Interviewer: The target is the (2Fe-2S) ferredoxin from Pseudomonadota, possibly one domain of it.
Target sequence: MTYHINVIDHEGSPHKIEATVGFSIMEIIRDAGLDIEAICGGCCACATCHCYVDENWLEKISKADDDEESMLDQAMDIKKNSRLSCQIPFTEELNGITLTLAPKF
Starting nanobody, with each chain numbered sequentially: QVQLVETGGGLVQPGGSLKLSCAASGSVYGFYRSGWYRQAPGKQRELVATMTGKNFAYSEDSVKGRFTISRDNAKNTVYLQMNSLKPEDTAVYYCNARLIAEGYEDYWGQGTQVTVSS

Structure prediction before any mutation:
Amino acid sequence: MTYHINVIDHEGSPHKIEATVGFSIMEIIRDAGLDIEAICGGCCACATCHCYVDENWLEKISKADDDEESMLDQAMDIKKNSRLSCQIPFTEELNGITLTLAPKF
Amino acid sequence: QVQLVETGGGLVQPGGSLKLSCAASGSVYGFYRSGWYRQAPGKQRELVATMTGKNFAYSEDSVKGRFTISRDNAKNTVYLQMNSLKPEDTAVYYCNARLIAEGYEDYWGQGTQVTVSS
Repeated sequence: MTYHINVIDHEGSPHKIEATVGFSIMEIIRDAGLDIEAICGGCCACATCHCYVDENWLEKISKADDDEESMLDQAMDIKKNSRLSCQIPFTEELNGITLTLAPKF
Repeated sequence: QVQLVETGGGLVQPGGSLKLSCAASGSVYGFYRSGWYRQAPGKQRELVATMTGKNFAYSEDSVKGRFTISRDNAKNTVYLQMNSLKPEDTAVYYCNARLIAEGYEDYWGQGTQVTVSS
């Protein structure tokens, strides 16, 4: 079976994207051709991969570590459900997860 | 210029083991994502195992429990320990990586042949 994620882009448009276990959410979004900045290449040195995780999915994802929390503190438009998509590995439990890209800097 | 160099392939009997190594040559800060793919004759290249970010490791179901990916950050080297090898594991194994602070390009090794046959 194939897995997928649901991404709402910067313009509010929904996308259903094929997902592979072992890739980060950021990688899945970028590889599908959606407009995600992710300037630091996933090294957690910037917040350009900032996204909002649908509340129904928050308990199923790993918690942010200290490095991610520090970088999120520098992001604009922070919410309780903010995460850096480069720090969320896709797992089978996340099949169908819904995320919204945060506004661009 | 960064190159990925695989070693450790070869001919092995069913039930045997091999350990593949993939070293980055050149100055790199480290791996954001590293992994092993394989391609058998007449088939598409398929993912075998990955290590993403700090410690997230994943192996495909067909090799889970038999293959283990690991990484030595000091040597900028990623490994694939392959145990309980079967004839269906016969393929060319490719190292793939995305490097910290190197953009989003995939780097690929040349491939190393693994043949499992009696």
Every structure and every binding effect discussed here is computed by a model, and none of it is an experimental result. The first variant is R33N + R98K. What do those two arginines do?

Designer: Arg33, in CDR1, lies against the target's Phe23 and forms a salt bridge with its Glu27. Arg98, in CDR3, also pairs with Glu27, and with the target's Asp31. Together, the two mutations are predicted to impair binding, so the starting design stays the running best. The model settles on no reliable placement for either new side chain. Asparagine has no charge to offer Glu27, which may contribute, but the pair can't be separated.

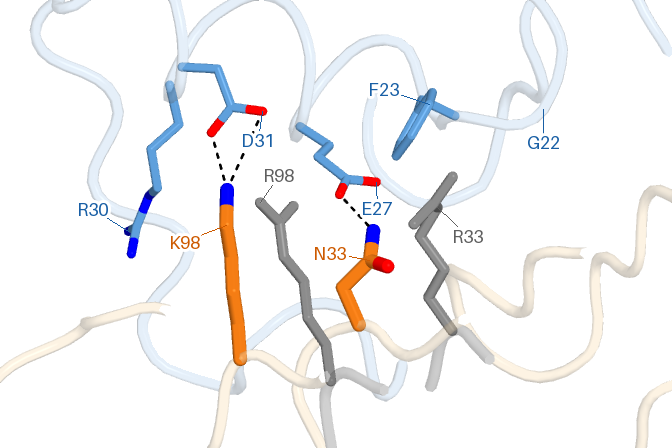
R33N + R98K, with the old side chains in gray, the new ones in orange and the target's Gly22, Phe23, Glu27, Arg30 and Asp31 in blue. Here and below, any dashes link polar atoms that lie close in one sampled model; the text goes by what most predictions agree on, which may be fewer bonds.

Interviewer: Next is Y104D, a single mutation. What is at stake there?

Designer: Tyr104 sits in CDR3. Its ring rests against the target's Arg30, Ala38 and Gly41, and its side chain hydrogen-bonds to the backbone of Ala38. The modelled interface deteriorates with aspartate, and the starting design is kept. No trustworthy contacts can be read for Asp104. A likely reason is that a small, charged side chain can't replace the broad contact of an aromatic ring.

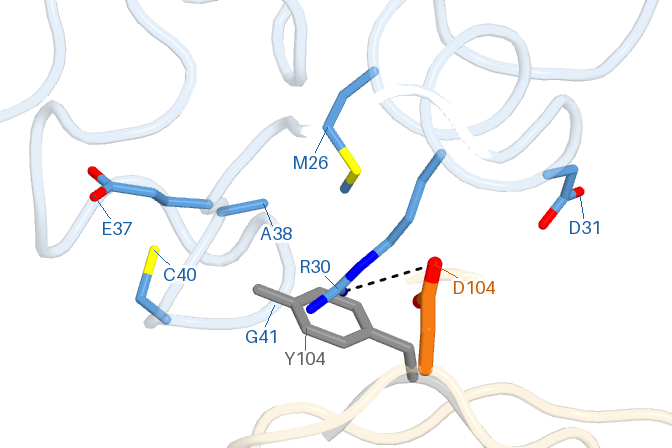
Y104D beside the target's Met26, Arg30, Asp31, Glu37, Ala38, Cys40 and Gly41.

Interviewer: The same tyrosine changes again in A101D + Y104H. Does Ala101 matter?

Designer: Only marginally, by its contacts: it grazes the target's Cys40, while Tyr104 has the larger role just described. This variant is disfavored by the calculation, and the running best doesn't change. Neither new residue is placed with confidence. Histidine keeps an aromatic ring but a smaller, more polar one, and A101D adds a negative charge; which of them does the harm is unresolved.

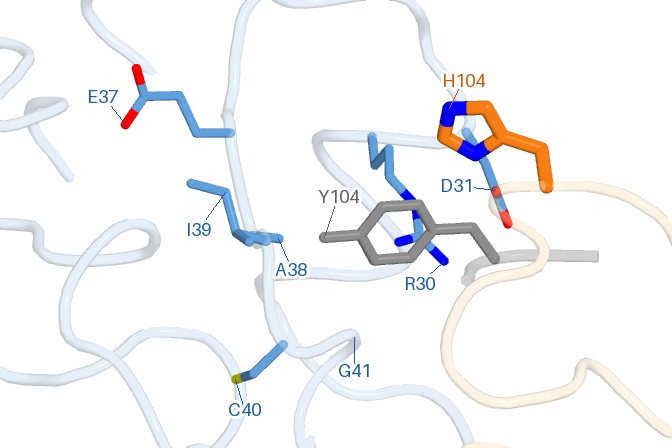
Y104H from this variant, with the target's Arg30, Asp31, Glu37, Ala38, Ile39, Cys40 and Gly41.

Interviewer: Now Y32L, on its own. What does Tyr32 hold on to?

Designer: It is a CDR1 residue with several jobs. Its side chain hydrogen-bonds to the target's Ser24 and to the backbone of Cys86, and it lies against Met26, Glu27 and Gly42. With leucine, predicted affinity decreases, and the starting design remains in place. The new contacts are too uncertain to describe. Still, leucine is greasy but can't form hydrogen bonds, so losing that polar role is a plausible cause.

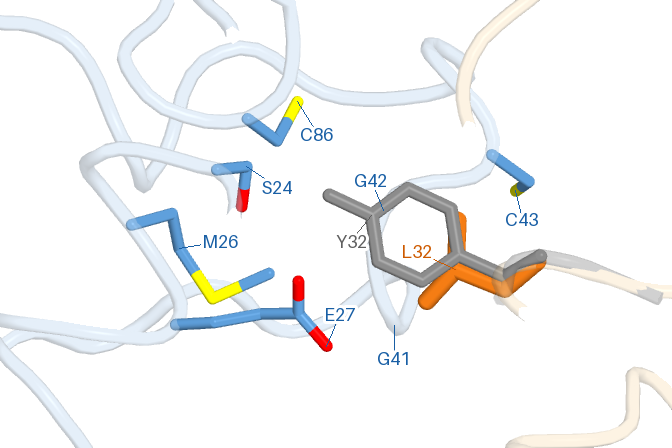
Y32L laid onto the earlier design's pose, near the target's Ser24, Met26, Glu27, Gly41, Gly42, Cys43 and Cys86.

Interviewer: R98T + Y104R moves a positive charge from one CDR3 position to another. How does that fare?

Designer: Arg98 begins with its salt bridges to the target's Glu27 and Asp31, and Tyr104 with its contacts around Arg30, Ala38 and Gly41. The predicted effect is negative, so this variant isn't carried forward. The model is unsure where either new side chain goes. Threonine can't form the salt bridges, and arginine at 104 brings a positive charge near the target's own Arg30. Either could contribute.

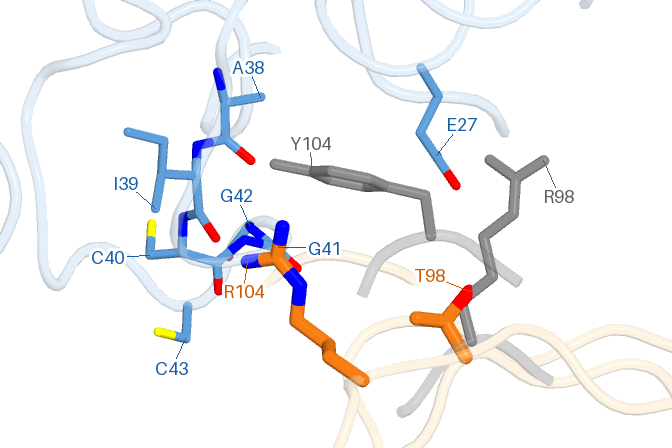
R98T + Y104R laid onto the earlier design's pose, with the target's Glu27, Ala38, Ile39, Cys40, Gly41, Gly42 and Cys43.

Interviewer: What about R33K + Y58H? Lysine at least keeps the charge.

Designer: It does, and Arg33 uses that charge on the target's Glu27. Tyr58, in CDR2, rests against the target's Val21 and Gly22. Even so, the modelled interface deteriorates sharply, and the starting design still stands. No dependable contacts emerge for Lys33 or His58. Keeping a positive charge at 33 isn't enough to rescue this pair, but the contacts don't show which mutation costs more.

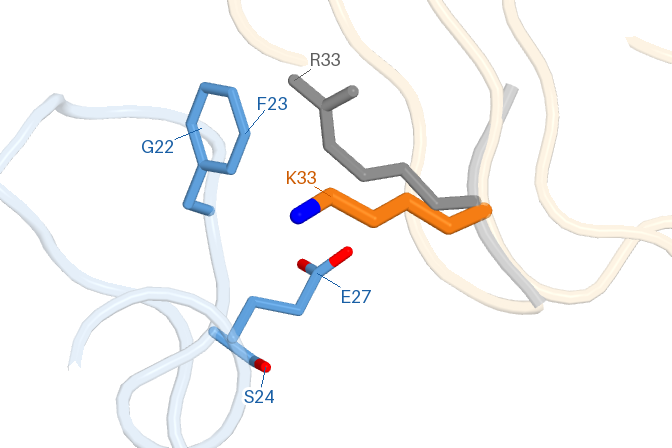
R33K from this variant, laid onto the earlier design's pose, with the target's Gly22, Phe23, Ser24 and Glu27.

Interviewer: Y32L returns, this time as Y32L + R98H. Does the partner change the picture?

Designer: The old residues are the hydrogen-bonding Tyr32 and the salt-bridging Arg98. The pair is predicted to impair binding, and the running best is unchanged. Again, the new side chains can't be placed reliably. Y32L is unfavorable by itself, so it may account for much of this; what R98H adds is unclear.

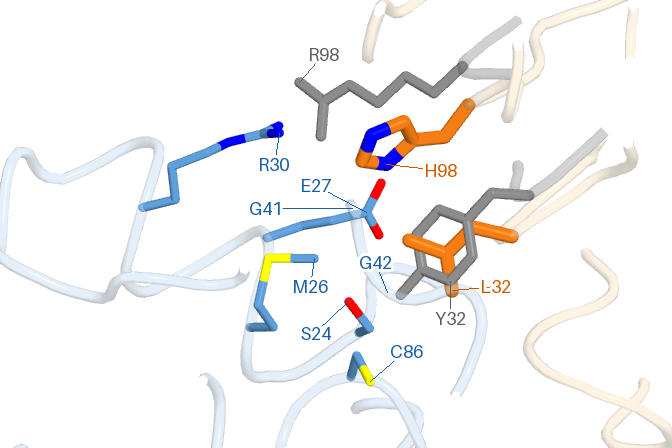
Y32L + R98H, with the target's Ser24, Met26, Glu27, Arg30, Gly41, Gly42 and Cys86.

Interviewer: And F56I + R98H?

Designer: Phe56 is in CDR2, against the target's Gly22, Pro89 and Thr91, while Arg98 has its two acidic partners. This combination is strongly disfavored by the calculation, so it is dropped. The model offers no firm position for either replacement. Histidine is usually less charged than arginine, which may weaken the pairing with Glu27 and Asp31, but the share due to F56I is unknown.

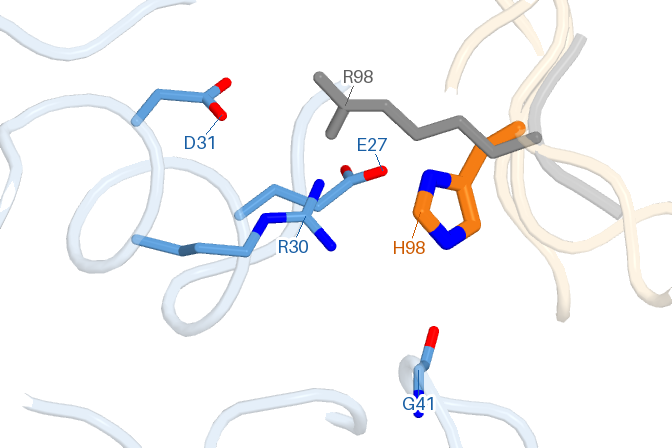
R98H from this variant, with the target's Glu27, Arg30, Asp31 and Gly41.

Interviewer: R33M comes alone. Is that a cleaner test of Arg33?

Designer: Yes, because nothing else changes. Arg33 still has Phe23 and Glu27 of the target as its neighbors. Methionine brings a decrease in predicted affinity, and the starting design holds. Its contacts aren't resolved with confidence. Methionine is long and flexible but uncharged, so the lost salt bridge to Glu27 is the likeliest explanation.

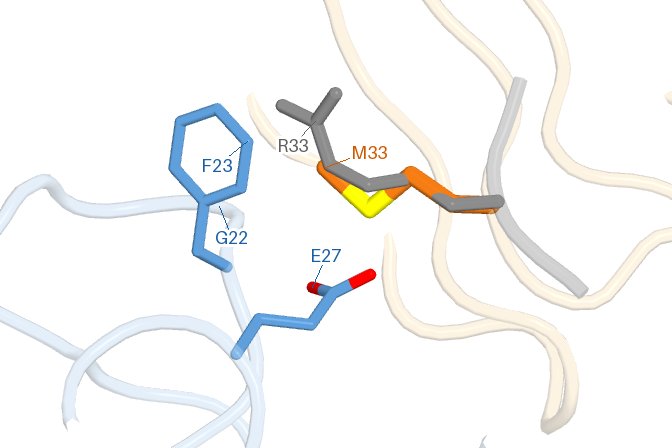
R33M next to the target's Gly22, Phe23 and Glu27.

Interviewer: T50H + K54H puts two histidines into CDR2. What do they replace?

Designer: Thr50 hydrogen-bonds through its side chain to the backbone of the target's Gly22, and Lys54 forms salt bridges with the target's Asp65 and Asp67. The predicted effect is strongly negative, and the running best stays put. Neither histidine has a reliable pose. Bulk at 50 and weaker charge at 54 are both possible causes that this pair can't separate.

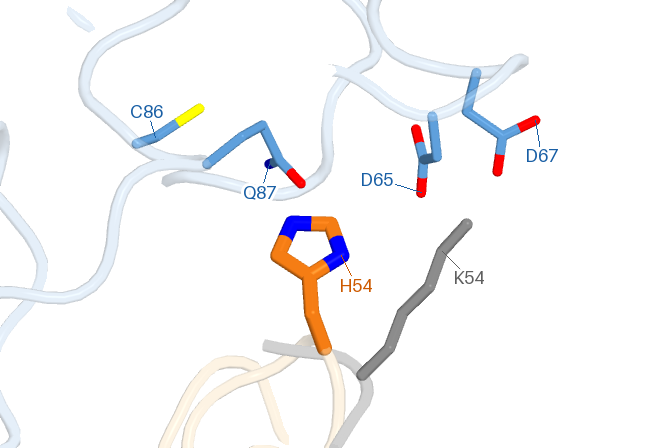
K54H from this variant, laid onto the earlier design's pose, with the target's Asp65, Asp67, Cys86 and Gln87.

Interviewer: T52L is another single CDR2 mutation. What does Thr52 contribute?

Designer: One hydrogen bond, from its side chain to the backbone of the target's Gly22. Swapping it for leucine is predicted to improve binding, so T52L becomes the running best. Leu52 now lies against the target's Ser24 and Pro89, and nearby Thr50 gains contact with Gly22. A nonpolar side chain beside proline probably repays the lost hydrogen bond.

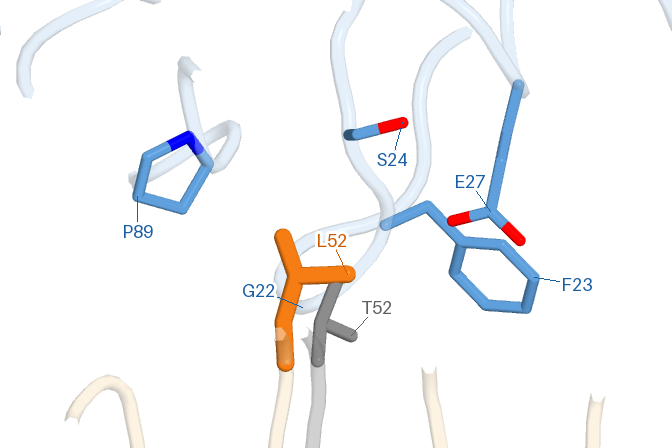
T52L with the target's Gly22, Phe23, Ser24, Glu27 and Pro89.

Interviewer: On that background comes Y104F + D106S. What is there beforehand?

Designer: Tyr104 rests against the target's Arg30 and Gly41 and hydrogen-bonds to the backbone of Ala38. Asp106, also in CDR3, has no lasting contact. Predicted affinity increases, and this variant is the new running best. Phe104 keeps the aromatic contact, adds Met26, and its backbone hydrogen-bonds to Arg30; Ser106 just reaches Phe23. The whole pose shifts: Tyr37 and Gln44 gain hydrogen bonds to the backbones of the target's Val21 and Met1, while Lys54 loses its salt bridge to Asp65. The nonpolar ring may suit Met26, but the two mutations share the credit.

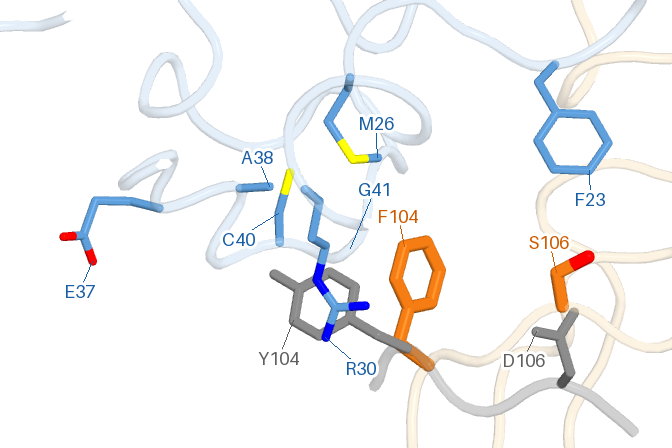
Y104F + D106S, with the target's Phe23, Met26, Arg30, Glu37, Ala38, Cys40 and Gly41.

Interviewer: Then R33I + F104H, which touches two familiar positions?

Designer: Arg33 still pairs with the target's Glu27 and lies against Phe23, and Phe104 covers Met26, Arg30 and Gly41. The modelled interface deteriorates by a wide margin, so the running best is retained. No settled contacts are available for the replacements. Isoleucine can't maintain the salt bridge, and histidine is more polar than phenylalanine, though their separate costs remain unknown.

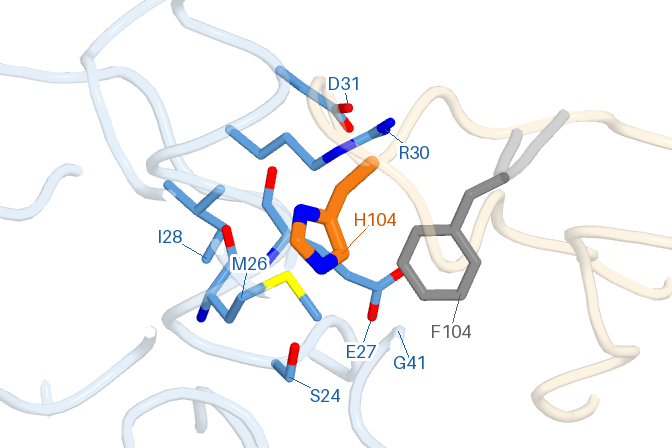
F104H from this variant, laid onto the earlier design's pose, with the target's Ser24, Met26, Glu27, Ile28, Arg30, Asp31 and Gly41.

Interviewer: And R98S + F104L?

Designer: Arg98 has salt bridges to Glu27 and Asp31, despite sitting near the target's like-charged Arg30. Phe104 is as before. This variant is disfavored by the calculation and goes no further. Here the new contacts are readable: Ser98 keeps only a hydrogen bond to Glu27, and Leu104 still touches Met26 and Gly41 but loses its side-chain contact with Arg30. Less charge pairing and a smaller nonpolar surface fit the result, jointly.

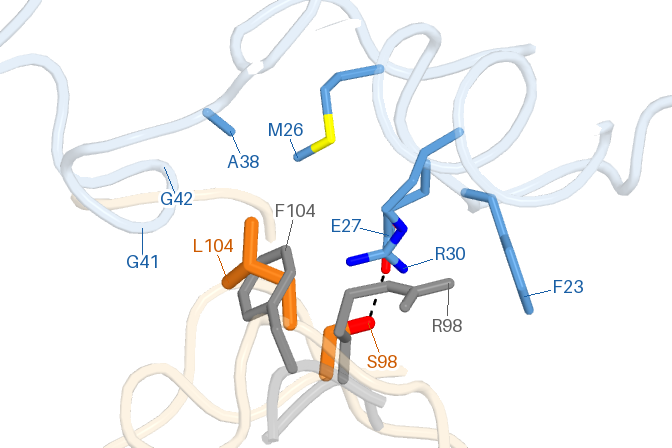
R98S + F104L, with the target's Phe23, Met26, Glu27, Arg30, Ala38, Gly41 and Gly42.

Interviewer: T50A + F56D goes back to CDR2. What do those residues touch by now?

Designer: Little. Since the pose shift, Thr50 only brushes the target's Gly22, and Phe56 rests against Ser62. The pair is predicted to improve binding and becomes the running best. Neither Ala50 nor Asp56 makes a steady contact of its own. Instead, Tyr58 gains a side-chain hydrogen bond to the backbone of Gly22, and the backbone of Gly103 gains one to Arg30. Those gains may explain the result, but not how the mutations cause them.

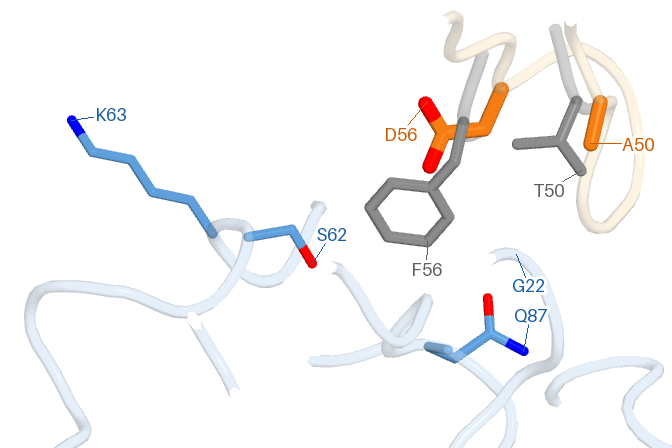
T50A + F56D, with the target's Gly22, Ser62, Lys63 and Gln87.

Interviewer: What happens with R33Y + S106D?

Designer: Arg33 has its usual hold on the target's Phe23 and Glu27, and Ser106 makes only slight contact with Phe23. The predicted effect is strongly negative, and the T50A + F56D variant remains the running best. The new side chains have no reliable placement. Tyrosine could offer Phe23 an aromatic partner, but not a positive charge for Glu27, which may matter more; S106D could also contribute.

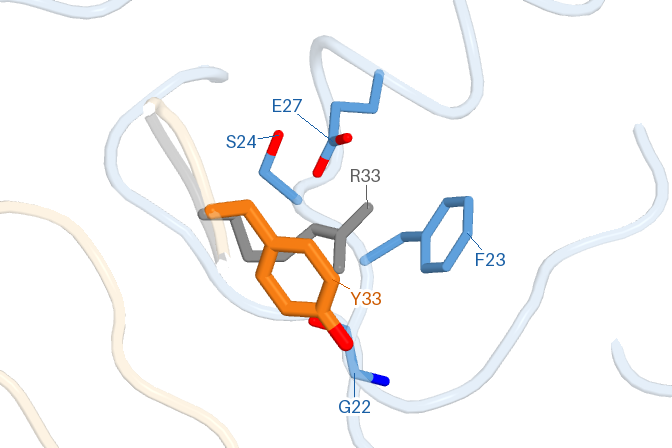
R33Y from this variant, laid onto the earlier design's pose, with the target's Gly22, Phe23, Ser24 and Glu27.

Interviewer: Which design is best overall?

Designer: The one carrying T50A, T52L, F56D, Y104F and D106S, which is predicted to bind far better than the start.
Final sequence: QVQLVETGGGLVQPGGSLKLSCAASGSVYGFYRSGWYRQAPGKQRELVAAMLGKNDAYSEDSVKGRFTISRDNAKNTVYLQMNSLKPEDTAVYYCNARLIAEGFESYWGQGTQVTVSS

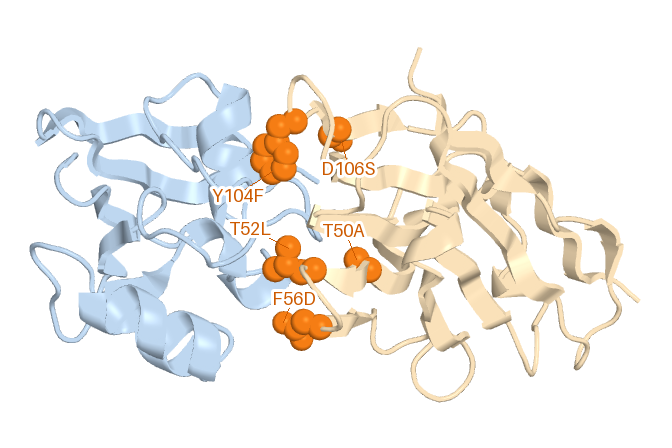
The whole final complex, with the target in pale blue, the binder in pale orange and the side chains that differ from the start as orange spheres.

Interviewer: So what does this target want from a binder?

Designer: The predictions favor arginine at 33, facing the target's Glu27 and Phe23. Every replacement tried there scores worse, though only methionine is tested alone. They also favor arginine at 98, near Glu27 and Asp31, but every change there comes with another mutation. Tyrosine suits 32, where it combines ring contact with hydrogen bonds.

At 52, a nonpolar side chain is favored beside Pro89. At 104, phenylalanine is favored over Met26, Arg30 and Gly41, with the caveat that it arrives alongside D106S; aspartate alone is unfavorable, and histidine, arginine and leucine fail in combinations. Tyr58 is worth keeping for Gly22, although its only replacement is tested with R33K.

Positions 50 and 56 tolerate alanine and aspartate together in the later pose. What the predictions advise against is giving up the positive charge at 33 or the hydrogen-bonding ring at 32, and, more tentatively, the positive charge at 98.